# Reading a minibinder's interface with FabZ

The starting design is a 71-residue minibinder that lays two helices and a short strand against bacterial 3-hydroxyacyl-[acyl-carrier-protein] dehydratase, FabZ.

Target sequence: MFDINEIKDILPHRYPFLLIDRILEFEEKERVVGLKNVTVNEEFFNGHYPEHPVMPGVLIVETMAQIGGFVMMDSNEENKEQLPYFAGIDKARFRKPVVPGDQLRIEAEVLKLRGKIGKISATASVDGEVAAEAKLMFAMQDK

Starting binder: GEIRRMLERALRDVQGMKLAILAANMRPDPDADDDAEGGVSVVIRLSPAELRAYNALSDMEIALVRLLAQQ

Folding the sequences together gives this model.
């Protein structure tokens, strides 16, 4: 498990764009589970939508990308000089709206890893039901 | 101070541009059927130029975060 301070030591993202609250499970370069608590105080609910607050799909994808990038990061010091860059995004599917009070549980699994390129399957669920899913590709590059 | 506020605005703009690139390329999946409640299947495809732009913005984001940490 990684708390927010440990996450900040690994990912470069910061307030208000760091979307991961906690990493629950981590198998380096294989699998990660992270959490995002969706609250009524999120800035992106301004204007989206006053009577129907719904987390924008693009931010769900960004949250998946941050968690997916986390699994591509190497925790040993020899590889901390590398950053995960997007190499591609395949299909994203949004099956249920995500609203204030929800906790997104995002599981990302490495499907294929060749050299510095990884393909990752990400699934976001709320209360055990799939809310979104996507396939992401990352390339690791030296800083 | 004034420099910190300038850096904070720049960081938000960079982050907004990254999200805008994703949002502009989010399309309904033409092969999808209606599915679970509230379900919308989309595809997100970035051109090579858009992908380079997204990643360049990530570099700018990292640099701005580091500058803000020095303030």
């Amino acid at each position: 498990m990684f708390d927010i301070n440990e996450i900040k030591d690994i990912l470069p993202h910061r307030y208000p764009f760091l979307l991961i609250d906690r990493i629950l499970e981590f198998e380096e370069k294989e699998r990660v589970v992270g959490l995002k608590n969706v609250t009524v105080n999120e800035e992106f609910f301004n204007g989206h939508y006053p009577e129907h607050p719904v987390m924008p799909g693009v931010l769900i994808v960004e949250t998946m990308a941050q968690i997916g990038g986390f699994v591509m990061m190497d925790s040993n010091e020899e590889n901390k000089e590398q950053l995960p860059y997007f190499a591609g995004i395949d299909k994203a599917r949004f099956r249920k709206p995500v609203v204030p009070g929800d906790q997104l549980r995002i599981e990302a699994e490495v499907l294929k890893l060749r050299g510095k390129i990884g393909k990752i399957s990400a699934t976001a669920s709320v209360d055990g039901e799939v809310a979104a899913e996507a396939k992401l590709m990352f390339a690791m590059q030296d800083k | 101070g004034e420099i910190r506020r300038m850096l904070e605005r720049a960081l938000r703009d960079v982050q907004g541009m990254k999200l805008a690139i994703l949002a502009a390329n989010m399309r309904p999946d033409p092969d999808a059927d209606d599915d679970a409640e509230g379900g919308v299947s989309v595809v997100i495809r970035l051109s090579p130029a858009e992908l380079r732009a997204y990643n360049a913005l990530s570099d700018m984001e990292i640099a701005l975060v580091r500058l803000l940490a020095q303030q």

In the binder's helix 1, Q15, K18 and L19 gather around target F17, while L22 and the loop residue M26 cover target V58. Binder V40 and V42 form backbone hydrogen bonds with target F94 and A92, along the edge of a strand. Helix 2 runs from target A87, F86 and Y85 to the loop carrying target P12 and R14.

All structures here are computed, and each mutation's effect is inferred from a predicted interface rather than measured. Mutations are always in the binder, and each mutant is compared with the incumbent, the best design so far.

## Helix 2 and the long loop

Q: Binder L51, in helix 2, rests against target A87. Does L51→K leave binding intact?

A: Yes, predicted binding is essentially untouched. Lysine still leans on target A87 and adds a hydrogen bond to its backbone, while binder R12 loses a salt bridge to target E43. Lysine's long carbon chain probably stands in for leucine. The starting design remains the incumbent.

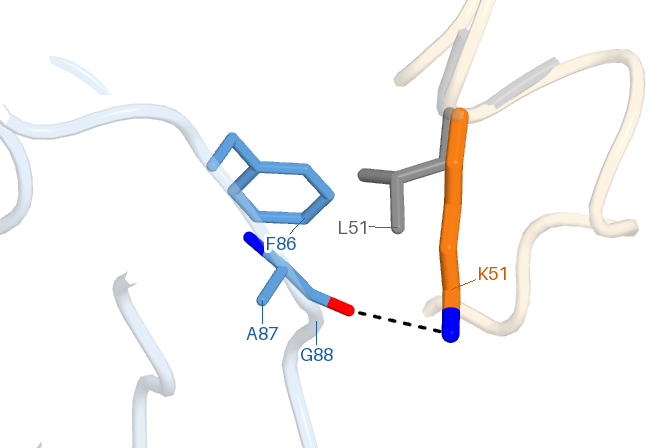
L51→K beside target F86, A87 and G88, with the old side chain gray, the new one orange and target residues blue. Only one of the repeated predictions is pictured each time, with dashes for its possible hydrogen bonds; only those that persist from model to model count as bonds in the text.

Q: Binder G38, in the long loop, only grazes target F94, R95 and K96. Would G38→D hurt how the binder sticks?

A: No, it is predicted to have no real effect. Aspartate brushes target F94 and R95 without forming a salt bridge, although one appears between binder R66 and target E81. The position seems too loosely engaged to matter, and glycine stays.

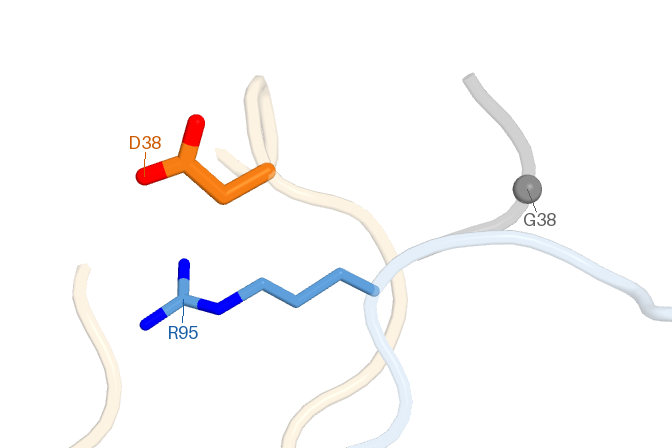
G38→D near target R95, with the old binder overlaid on the new pose.

Q: Binder E37, in the same loop, has no lasting contact with FabZ. If E37→M went in, would the complex be more or less stable?

A: About equally stable, as modelled. Methionine settles against target R95, binder D35 pairs with target R93, and binder L46 meets target F86. These added contacts bring no clear gain, and the mutation is dropped.

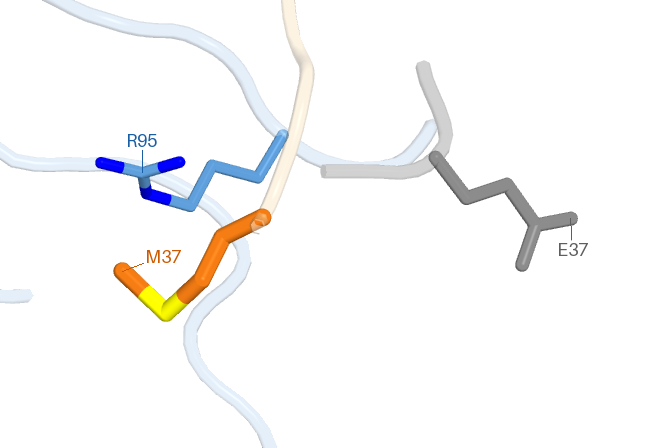
E37→M near target R95, with the old binder overlaid on the new pose.

Q: Neither D35 nor E37 in the binder's loop holds steadily to the target. Do D35→E and E37→D together damage the interface?

A: No, binding is expected to hold. Binder E35 stays free, while D37 forms a salt bridge with target R93. An ion pair on a flexible loop may earn little because water competes for both charges. Neither mutation is kept.

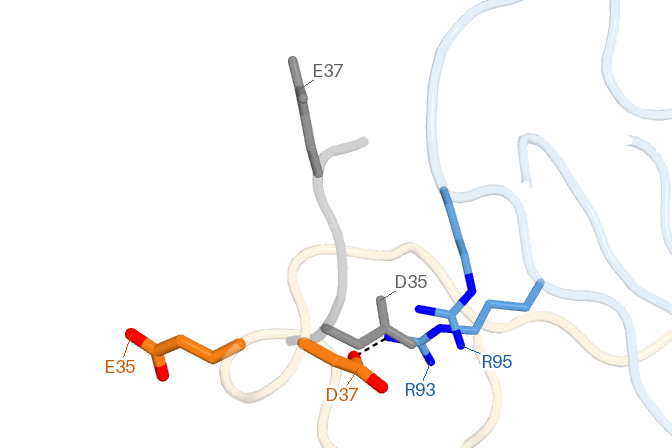
D35→E and E37→D near target R93 and R95, with the old binder overlaid on the new pose.

Q: Back in helix 2, binder L51 lies against target A87. In which direction does L51→A push binding?

A: Nowhere; predicted binding stays put. Alanine makes no steady contact with the target. Since leucine, lysine and alanine fare alike, this contact probably contributes little. The incumbent is unchanged.

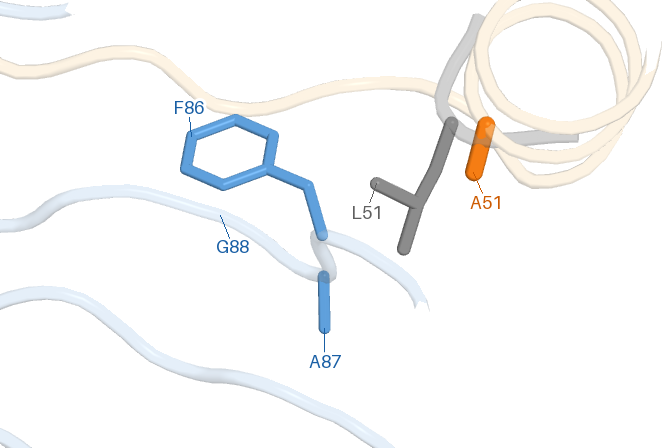
L51→A beside target F86, A87 and G88.

## Around target F17 and F86

Q: Binder E61, in helix 2, lies against target F17. If the E61→M mutant were built, would it beat the incumbent at binding?

A: Most likely, yes, and by a large predicted margin. Methionine nestles against target P12 and H13. Binder L11 and Q15 now both touch target R14, and Q15 hydrogen-bonds to its backbone. Binder L22 loses its contact with target V58, and binder Y54 its hydrogen bond to target E62.

The likely reason for the gain is that a carboxylate is costly to shield from water, whereas a flexible, nonpolar side chain can fit closely against this loop. This mutant becomes the incumbent.

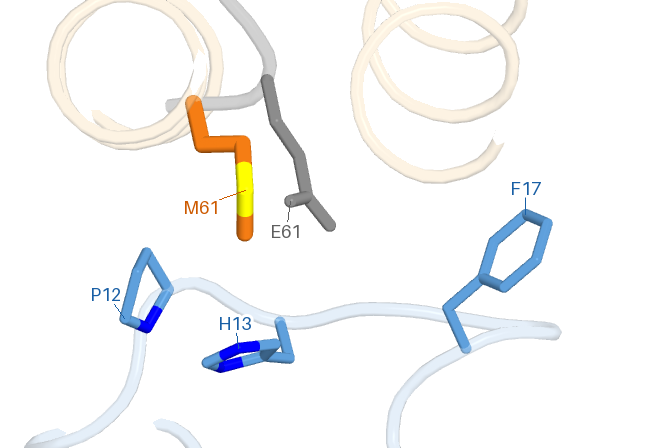
E61→M among target P12, H13 and F17.

Q: In helix 1, binder Q15 bonds to the backbone of target R14 and touches both R14 and F17, while binder G16 just brushes that F17. Do Q15→T and G16→R leave binding intact?

A: No, together they impair predicted binding. Arginine gains a salt bridge to target E43, but threonine keeps only the contact with target F17. Binder L11 also leaves target R14, and binder M61 leaves target P12. A looser hold on this loop may outweigh the new ion pair, though the two mutations' effects cannot be separated. Both are discarded.

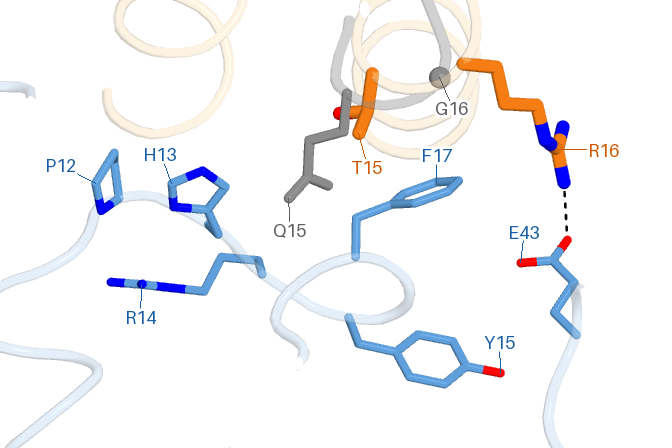
Q15→T and G16→R with target P12, H13, R14, Y15, F17 and E43.

Q: Binder Y54, in helix 2, leans on target F86. Would Y54→V hurt how the binder sticks?

A: Yes, it is predicted to hurt. Valine finds no steady partner, binder N55 loses its hydrogen bond to the backbone of target F86, and binder Q15 no longer packs against target R14. A short, branched, nonpolar side chain may give up the ring's contact while offering nothing in return. The incumbent stands.

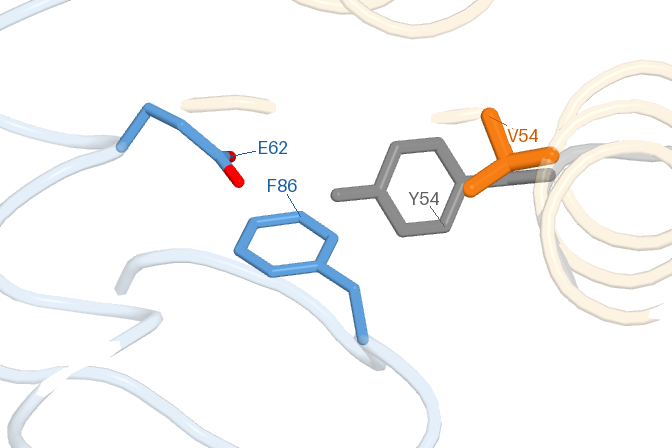
Y54→V beside target E62 and F86.

Q: Binder Q15 spans target F17 and R14, hydrogen-bonding to the latter's backbone. With Q15→D alone, would the complex be more or less stable?

A: Far less stable, by prediction. Aspartate touches target F17 but lets go of target R14, as does binder L11. Binder L19 and A23 lose target V58, and gains elsewhere do not compensate. Like threonine, aspartate is shorter than glutamine, and it also lacks a side-chain hydrogen-bond donor. Both mutants suggest that glutamine's reach and amide matter, and it stays.

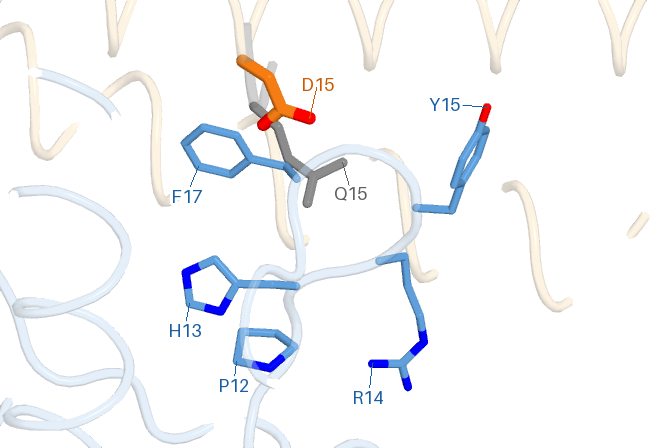
Q15→D with target P12, H13, R14, Y15 and F17.

## The strand edge and the end of helix 2

Q: Binder V40, in the loop, shares a backbone hydrogen bond with target F94, and binder V65, in helix 2, touches target P12 and R14. Do V40→I and V65→I damage the interface?

A: No, modelled binding holds. Both isoleucines keep the valines' contacts, and binder S41 gains a hydrogen bond to target R93. There seems to be room for the extra carbons but no reward for them, so the pair is not kept.

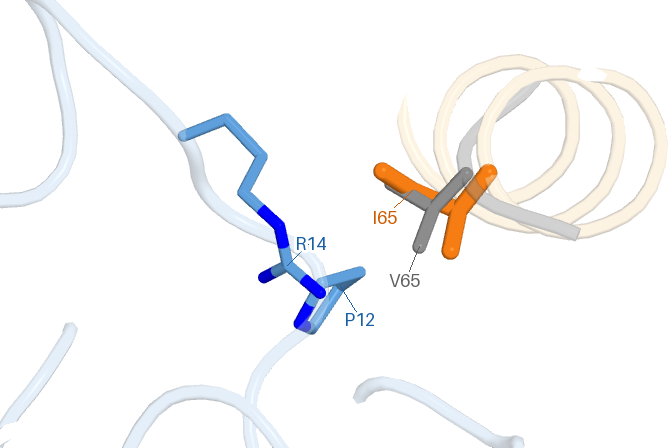
V65→I beside target P12 and R14.

Q: Binder V43, on the strand, makes only glancing contact with target I89 and D90. In which direction does V43→H push binding?

A: Neither way, in the prediction. Histidine has no lasting target contact. Side chains alternate sides along a strand, so this one probably points away from the surface its neighbours grip. Valine remains.

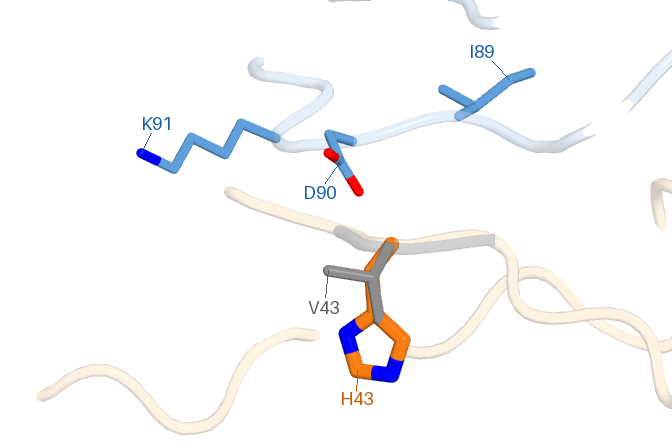
V43→H near target I89, D90 and K91.

Q: Binder R45, just past the strand, hydrogen-bonds to the backbone of target D90. If built, would the R45→L mutant beat the incumbent?

A: Probably not; they are predicted to be even. Leucine makes no steady contact, while binder D29 gains a salt bridge to target K91. The arginine's bond may be dispensable, or the new pair may offset its loss. The mutation is set aside.

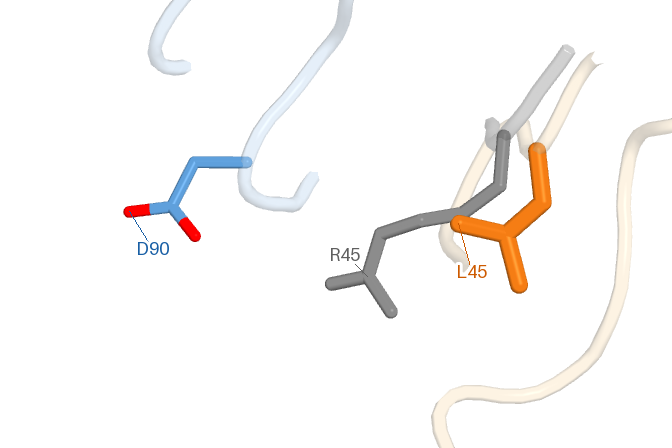
R45→L near target D90.

## Around the target's helix

Q: Binder L19, in helix 1, sits among target F17, V58 and L59. Does L19→K leave binding intact?

A: No, it is expected to impair binding. Lysine keeps target F17 and L59 but loses V58, and new links from binder D35 and S41 to target R93 do not rescue it. This hydrophobic patch probably offers a charged group little to replace the water it sheds. Leucine is retained.

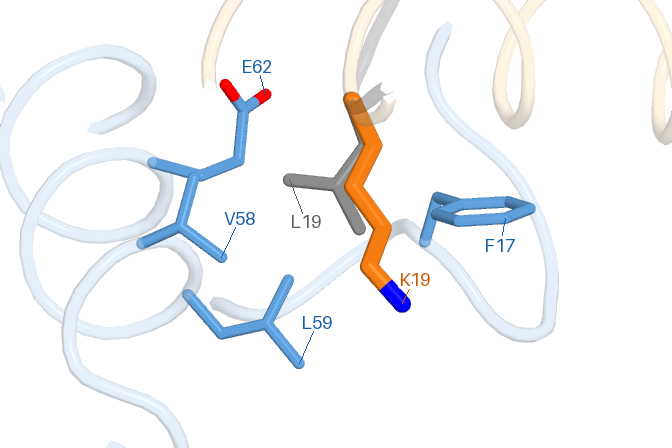
L19→K among target F17, V58, L59 and E62.

Q: Binder L11, in helix 1, touches target R14, and binder M26, in the loop, lies on target V58 and F94. Would L11→I with M26→Y hurt binding?

A: Yes, the pair is predicted to hurt. Those contacts all survive, and tyrosine also reaches target V61, so the contacts do not explain the decline. A rigid ring may fit less comfortably than methionine, or isoleucine may suit the helix less well, but neither is tested alone. The incumbent stays.

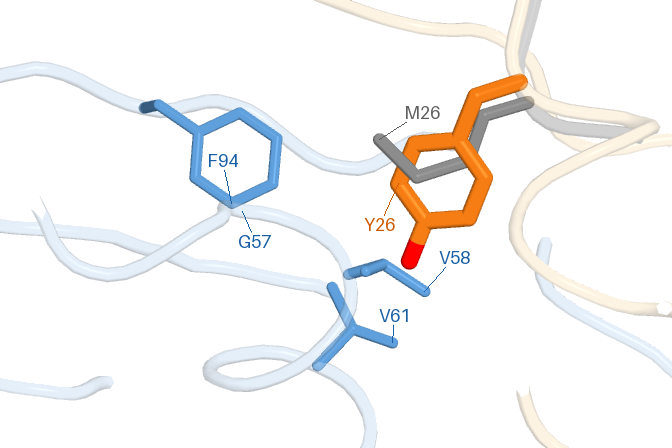
M26→Y among target G57, V58, V61 and F94.

Q: Binder Y54 rests on target F86. If Y54→N went into helix 2, would the complex be more or less stable?

A: More stable, as computed. Asparagine hardly reaches target F86, but binder I44 now meets that ring, and binder L22 settles on target V58 and E62. Binder L19 loses target V58. Binder N55 loses its bond to target F86, as it does with Y54→V, so that loss cannot explain the opposite outcomes.

Perhaps a smaller residue lets its neighbours close in, provided it is polar enough to sit near target E62, as valine is not. Y54→N joins E61→M in the new incumbent.

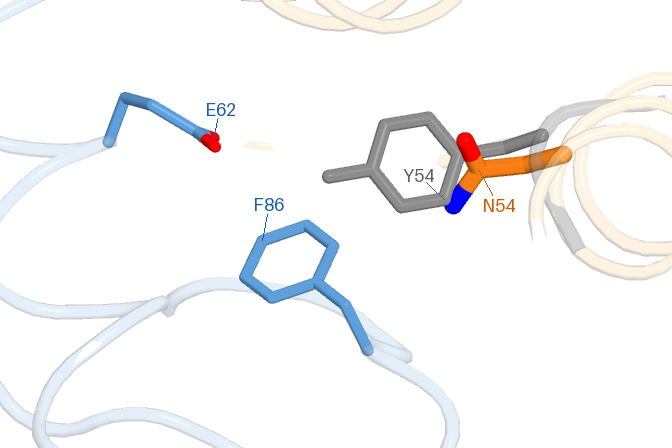
Y54→N beside target E62 and F86.

Q: Binder L22, in helix 1, touches target V58, E62 and F86. Binder V42, on the strand, bonds to the backbone of target A92 and touches target A92 and F94. Do L22→K and V42→Y damage the interface?

A: No, they are predicted to benefit binding. Lysine forms a salt bridge with target E62 while still lying on target F86. Tyrosine rests against target F94, and its backbone bonds to target K91 and A92. Binder R45 pairs with target D90 and binder L46 meets target F86, though binder V40 loses its backbone bond to target F94.

Matching the glutamate's charge and reseating the strand are both plausible causes, and neither mutation can take sole credit. Both enter the incumbent.

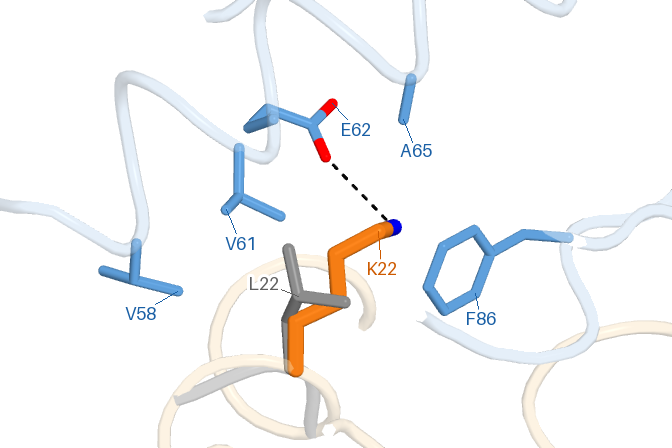
L22→K among target V58, V61, E62, A65 and F86.

## The binder's loop, strand and helix 1

Q: Binder D33, in the long loop, skims target R93. In which direction does D33→E push binding?

A: Nowhere; computed binding stays level. Glutamate has no stable target contact, and binder M26 slips off target G57. Keeping the same charge at a peripheral site probably changes little. The mutation is not carried forward.

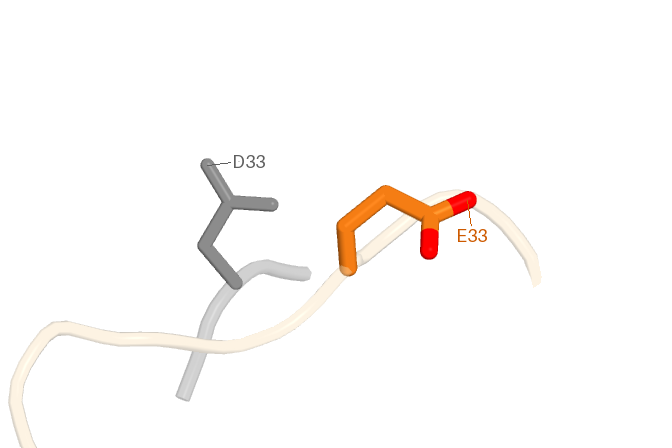
D33→E, with no target residue near enough to draw.

Q: Binder I44, on the strand, presses against target F86 and I89 and shares a backbone hydrogen bond with the latter. If built, would the I44→T mutant beat the incumbent?

A: Probably not; it is predicted to fall far short. Threonine keeps the backbone bond and touches target G88 and I89, but loses F86. Binder Y42 also loses its backbone bond to target K91, while binder K22 and M26 shift their contacts along the target's helix. A smaller, polar side chain likely fills this hydrophobic site poorly, so isoleucine stays.

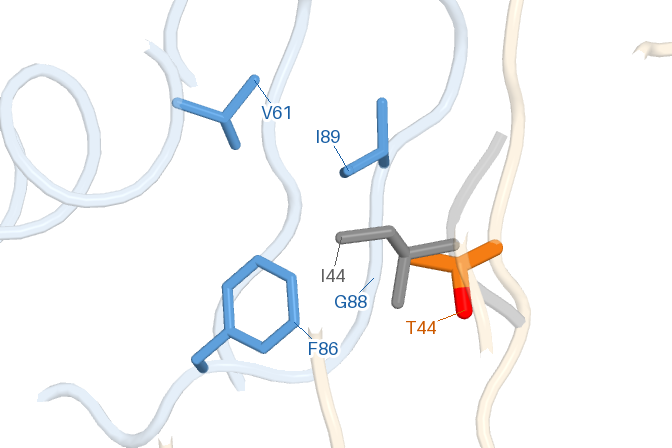
I44→T among target V61, F86, G88 and I89.

Q: Binder L11, in helix 1, lies along target R14, and binder V40, in the loop, lightly brushes target A92 and R93. Do L11→D and V40→T leave binding intact?

A: No, predicted binding is severely impaired. The mutant cannot be placed reliably on FabZ, so its contacts are unknown. Aspartate might disturb helix 1 or forfeit leucine's packing along the arginine, but V40→T could also contribute. Neither is adopted.

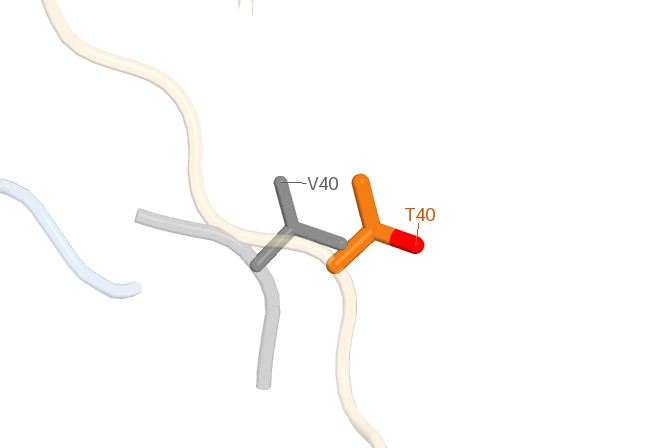
V40→T, with the mutant overlaid on the earlier design's pose and no target residue near enough to draw.

## The whole interface

The best design overall carries L22→K, V42→Y, Y54→N and E61→M. It is predicted to bind far better than the starting design, and its interface is modelled with confidence.

Final binder: GEIRRMLERALRDVQGMKLAIKAANMRPDPDADDDAEGGVSYVIRLSPAELRANNALSDMMIALVRLLAQQ

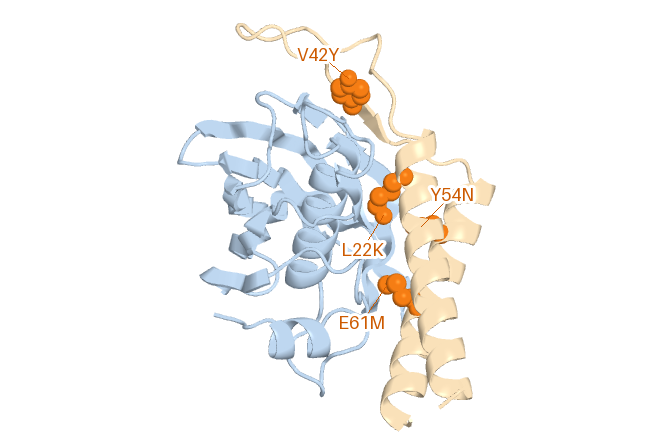
The final complex, with FabZ pale blue, the binder pale orange and the side chains that differ from the start as orange spheres.

## What FabZ wants from a binder

At the target loop from P12 to F17, the predictions favor uncharged side chains that fit closely. Binder position 61 does much better with methionine than with glutamate, and position 15 prefers glutamine, which reaches the backbone of target R14. Leucine suits binder position 19, against target F17 and L59. It is also the safer choice at position 11, although that evidence comes only from paired mutations.

Around target E62, F86 and the strand edge, the predictions favor backbone pairing supported by hydrophobic packing, especially from binder I44. Binder K22 and Y42 are favored as a pair, with the lysine meeting target E62 and the ring lying on target F94. Binder M26 covers target V58 and F94, and position 54 does best with small, polar asparagine among the residues tried.

The predictions argue against aspartate at binder position 15, lysine at 19, threonine at 44 and valine at 54. They are largely indifferent to the changes tried at 33, 35, 37, 38, 43, 45 and 51, where making or breaking a peripheral contact seems to matter much less than the fit at the centre of the interface.